# Designing a helical minibinder for a YCII-related protein

The site on this YCII-related domain-containing protein from Lactobacillales posed a problem of mixed chemistry: small alanines and larger hydrophobic side chains lay among acidic and amide groups. A binder had to cover the nonpolar surface without stranding polar groups away from water.

Target sequence: MNLFIATLKTQTRYTESEAFQQAKNIHADYYKALIPQGKFLMSGPALTEAGEFDGGIFVFRVESREVAKGIMAHDPLVQAGFSNYSLMEFNPILKHPALEAIFRIG

Starting binder, 66 residues: SDREILQPMFALLGKVDDPEDKEKFLELIDAFAKAAGGGNYEDYSRARAALLRFFFKLARKRRRRR

In the starting model, binder helix 1 lay across target Q22, A23, I26, A80 and F82, with binder R3 forming a salt bridge to target D29. Helix 2 met target Y14, E18, A19 and F82. All structures here were predicted, and every verdict on binding was computed from their interfaces rather than measured.

Each variant was compared with the template, meaning the best design up to that point. Mutations always refer to the binder.

## L13H

L13H was predicted to diminish binding. In helix 1, the leucine had rested against target A80 and F82, whereas the histidine variant could not be docked with confidence. A polar imidazole was probably a poor partner for a methyl group and a phenyl ring. The starting design remained the template.

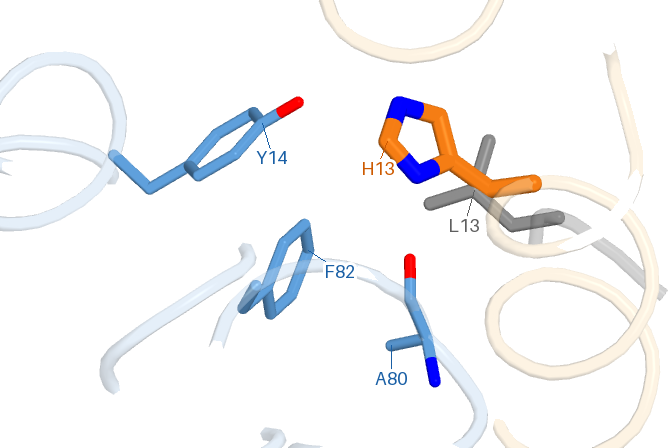
L13H near target Y14, A80 and F82, with the old side chain in gray, the new one in orange and target residues in blue. Here and below, any dashes link polar atoms that lie close in one sampled model; a bond that most other predictions lack is treated as absent in the text.

## Q7I

The Q7I variant was expected to be a stronger binder. Both the old and the new residue at this helix 1 position touched target I26, so the difference seemed to lie in the chemistry of the contact. Isoleucine offered a wholly hydrocarbon surface where glutamine had carried an amide. This variant became the template.

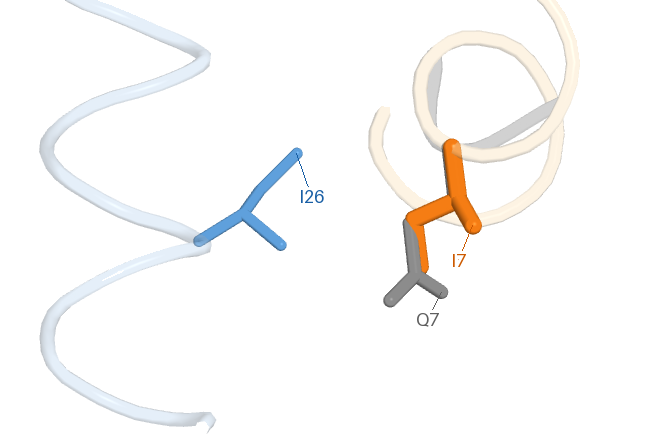
Q7I beside target I26.

## L26F

L26F was predicted to boost binding greatly. The helix 2 leucine had contacted target Y14 and F82; phenylalanine kept both and also reached S17 and A19. Nearby, binder D30 came to lie against target A19, while binder I29 largely lost touch with it. The broader ring plausibly filled the space beside the target's aromatic residues more completely. The mutation was carried forward.

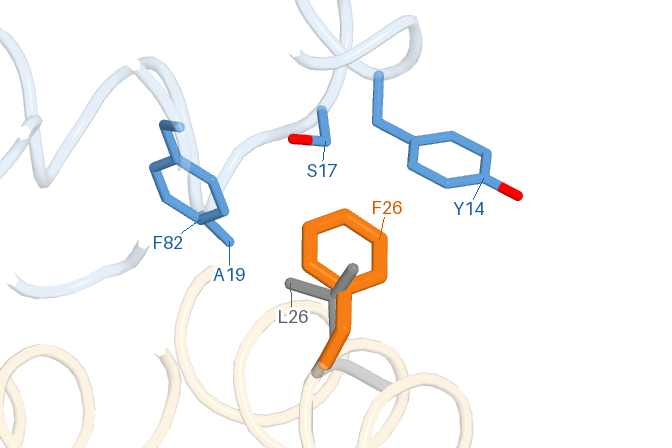
L26F among target Y14, S17, A19 and F82.

## F10P+G14H+E23R

A much poorer predicted binder resulted from F10P+G14H+E23R. In helix 1, F10 had covered target A19, A23, I26, A80 and F82 and made a backbone hydrogen bond to A80, while the G14 backbone had bonded to that of target Q79. E23, in helix 2, had no lasting contact.

No reliable complex emerged, and the template was retained. Proline could have distorted the helix and histidine could have crowded a close backbone approach, but their effects could not be separated.

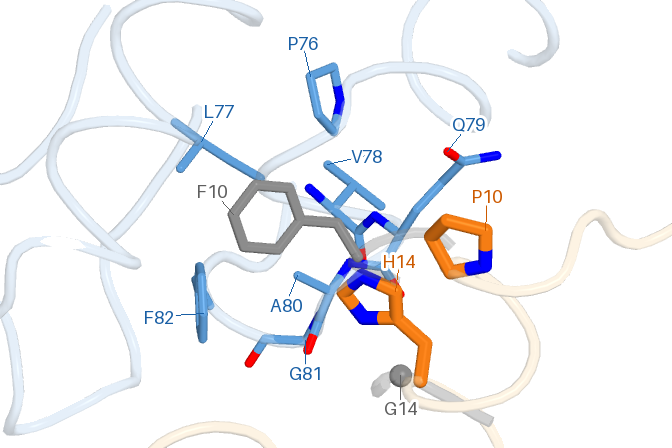
F10P and G14H, overlaid on the template's pose, beside target P76 through F82.

## I7H+L13Y+K34L

I7H+L13Y+K34L was predicted to be very harmful. In the template, helix 1 residues I7 and L13 had met target I26 and the A80/F82 patch respectively, and K34 in helix 2 had leaned on target E18. The variant's placement was uncertain. It introduced polar groups at hydrophobic contacts and removed a positive charge beside an acid, any of which might have mattered. It was set aside.

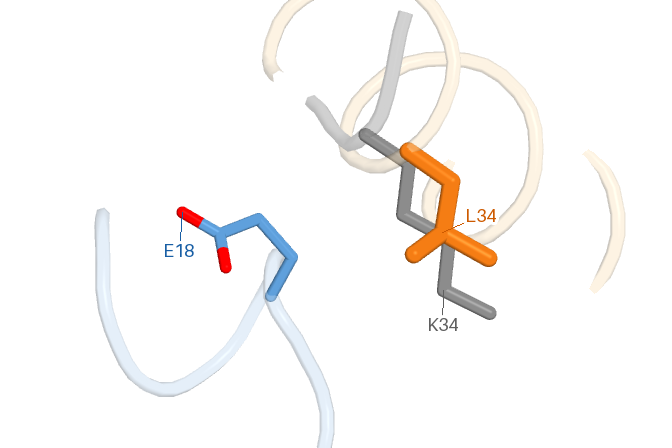
K34L, overlaid on the template's pose, beside target E18.

## L12E

L12E was predicted to be harmless, leaving binding about the same. Neither leucine nor glutamate at this helix 1 position made steady contact with the target, which probably explained why a charge was tolerated right next to L13. The template stayed as it was.

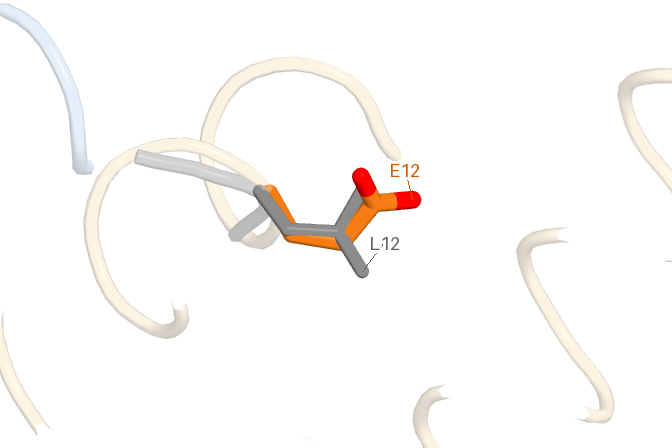
L12E, with no target residue close enough to show.

## I29L

With I29L, the design was expected to be a weaker binder. Both isomers only grazed target A19 from helix 2, and binder F10 gained a contact with target Q22. These contacts did not explain the decline. Isoleucine was kept.

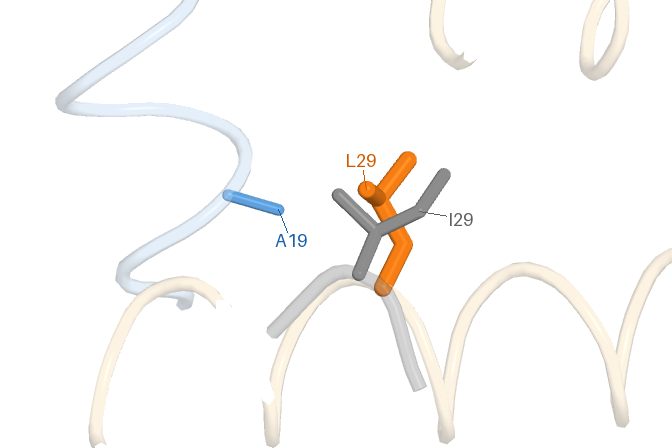
I29L near target A19.

## E27Q+G38A+L51A

Predicted binding was essentially unchanged by E27Q+G38A+L51A. Positions 27 and 38 in helix 2 and position 51 in helix 3 had no persistent target contact before or after. Binder F10 picked up target Q22 and binder L13 lost target A80, with no evident net effect. The mutations were not adopted.

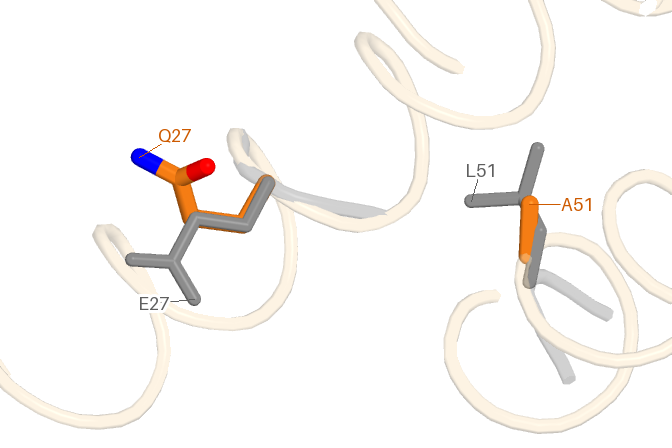
E27Q and L51A, with no target residue near enough to draw.

## G14P

G14P was predicted to diminish binding sharply. The glycine in helix 1 had formed a backbone hydrogen bond with target Q79, and the proline variant had no dependable docked arrangement. Proline lacks an amide hydrogen, restricts the backbone and adds bulk, so it probably disrupted this close approach. That reading also fitted the earlier variant containing G14H. Glycine stayed.

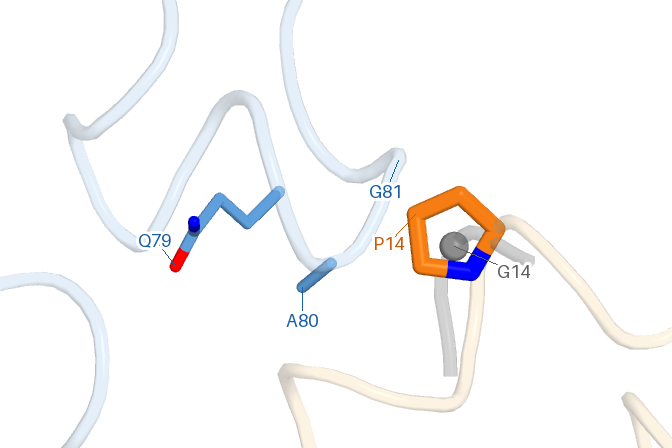
G14P, overlaid on the template's pose, beside target Q79, A80 and G81.

## F10I+L13E+F26E

The F10I+L13E+F26E variant was a far poorer predicted binder. F10 and L13 in helix 1 and F26 in helix 2 had all converged on target F82, together covering its neighbors from Y14 and A19 to A80. After the mutations, the binder could not be positioned with confidence. Losing aromatic rings and bringing carboxylates onto a nonpolar patch probably undermined the core, though no single mutation could be blamed. The template was unchanged.

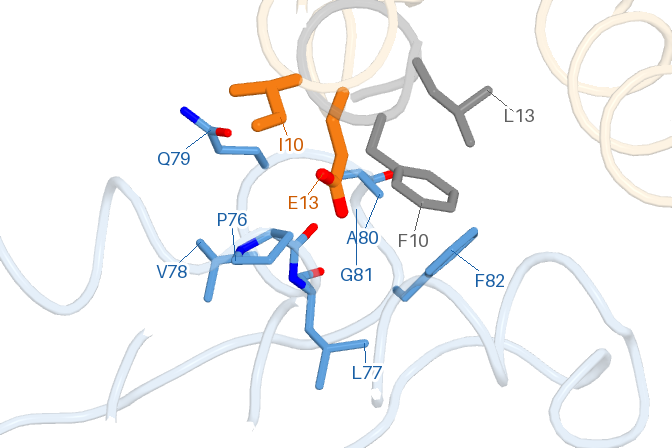
F10I and L13E, overlaid on the template's pose, beside target P76 through F82.

## F10L

F10L was predicted to be harmful. Leucine preserved this helix 1 position's contacts with target A23, A80 and F82, along with the backbone hydrogen bond to A80, but no longer reached A19 or I26. Hydrophobicity alone therefore seemed insufficient: the smaller side chain did not span the patch as the ring had. Phenylalanine was retained.

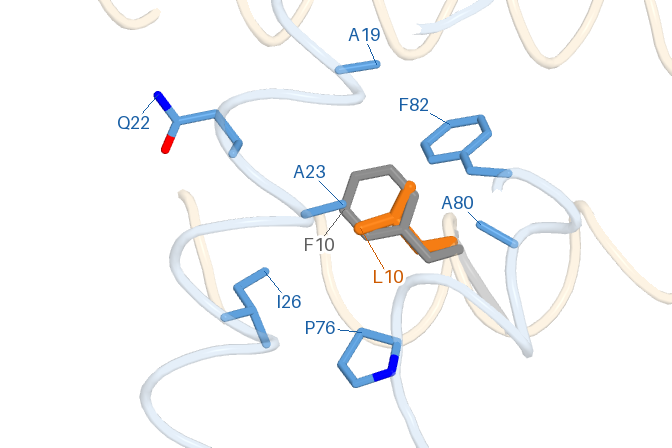
F10L amid target A19, Q22, A23, I26, P76, A80 and F82.

## R66Q

R66Q made no appreciable difference to predicted binding. The residue ended the binder's C-terminal tail and did not engage the target steadily as either arginine or glutamine, so its charge appeared unimportant to the interface. The mutation was not kept.

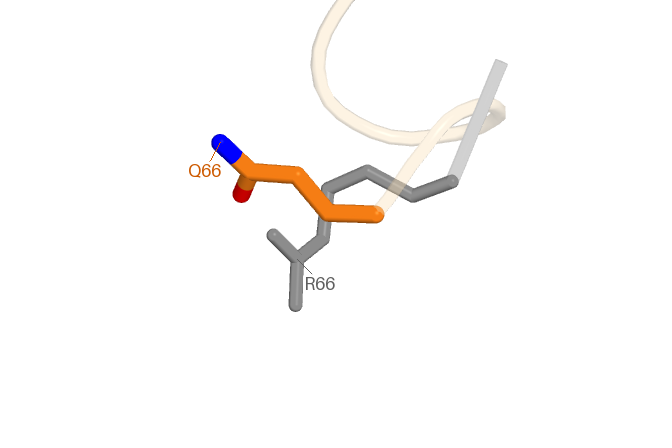
R66Q, with no target residue within drawing range.

## D30K

A much weaker binder was expected from D30K. The helix 2 aspartate had lain against target A19 and hydrogen-bonded to the backbone of E18 and A19. These residues begin a target helix, where exposed amide hydrogens suit a carboxylate. Lysine could not accept such bonds, which may explain why no convincing complex was obtained, even with acidic E18 nearby. Aspartate remained in the template.

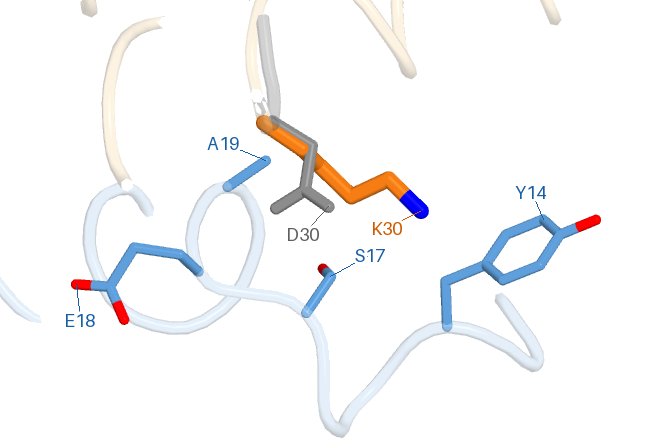
D30K, overlaid on the template's pose, near target Y14, S17, E18 and A19.

## E20K+K22R+G37K

E20K+K22R+G37K was predicted to be helpful. None of these helix 2 positions had held a steady target contact, and K20 and R22 still did not. K37, however, formed a salt bridge with target E18, while binder F26 lost its contact with target S17.

The new ion pair was the most visible explanation, but the mutations were not tested separately, and a more positive overall charge could also have contributed. All three entered the template.

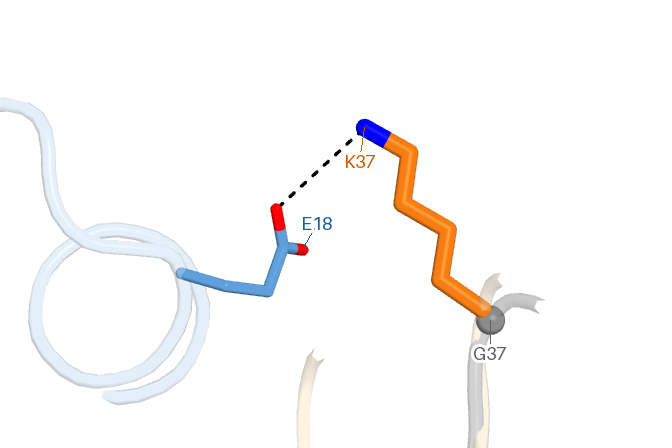
G37K beside target E18.

## D30H

D30H was predicted to diminish binding severely. It removed the helix 2 carboxylate that had bonded to the backbone of target E18 and A19, and the resulting complex was too uncertain to interpret. Histidine can accept a hydrogen bond, but it is bulkier and lacks the negative charge. Together with D30K, this suggested a need for a compact, anionic acceptor. The template was kept.

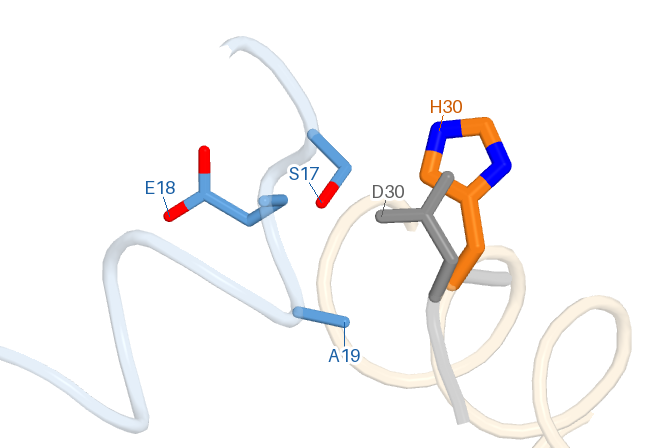
D30H, overlaid on the template's pose, near target S17, E18 and A19.

## R3N+F10Y+L13W

R3N+F10Y+L13W was expected to be a far weaker binder. In helix 1, R3 had touched target I26 and formed a salt bridge with D29, while F10 and L13 had shared the A80/F82 patch. The variant yielded no trustworthy binding geometry. The loss of the ion pair, a hydroxyl in the nonpolar core and an oversized indole were all possible causes. It was not carried forward.

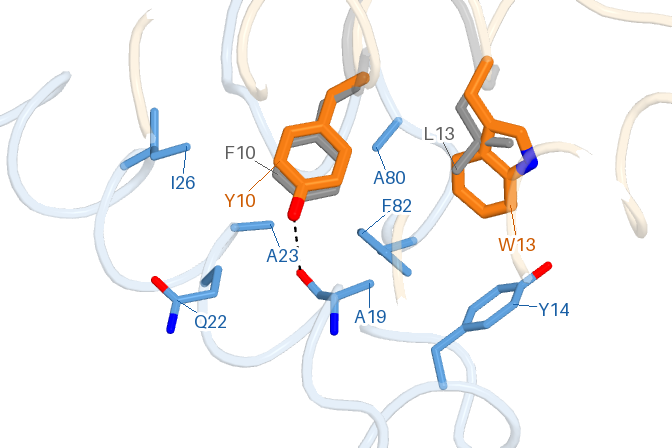
F10Y and L13W near target Y14, A19, Q22, A23, I26, A80 and F82.

## The final design and the needs of the site

The best design carried Q7I+E20K+K22R+L26F+G37K. Its interface was modelled with confidence, and it was a far better predicted binder than the starting design.

Final sequence: SDREILIPMFALLGKVDDPKDREKFFELIDAFAKAAKGGNYEDYSRARAALLRFFFKLARKRRRRR

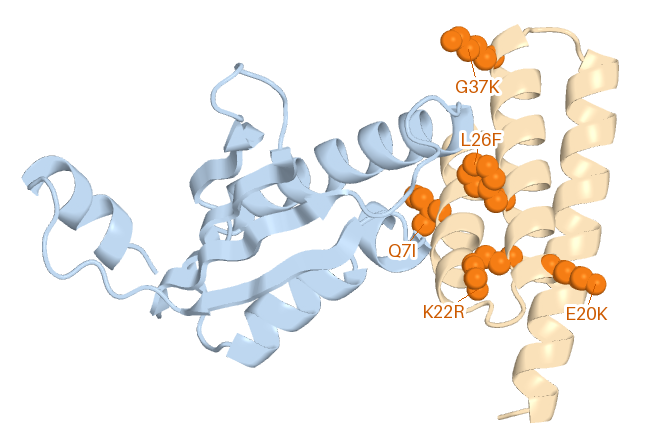
The final complex, with the target in pale blue, the binder in pale orange and side chains that differ from the start as orange spheres.

The predictions favored a hydrophobic core around target F82. Phenylalanine at binder position 10 spanned target A19, A23, I26, A80 and F82, and another at position 26 reached Y14, A19 and F82; each outperformed leucine. Aliphatic side chains suited position 7, against target I26, and position 13, against A80 and F82. Isoleucine was preferred to leucine at 29, for unclear reasons.

Around that core, the models favored binder G14 against the backbone of target Q79 and binder D30 against that of E18 and A19. Basic side chains met the flanking acids, R3 with target D29 and K37 with target E18, although neither was tested alone. The changes to avoid, on these predictions, were polar groups in the core, a smaller side chain at 10, proline in the contacting stretch of helix 1, and loss of the aspartate at 30.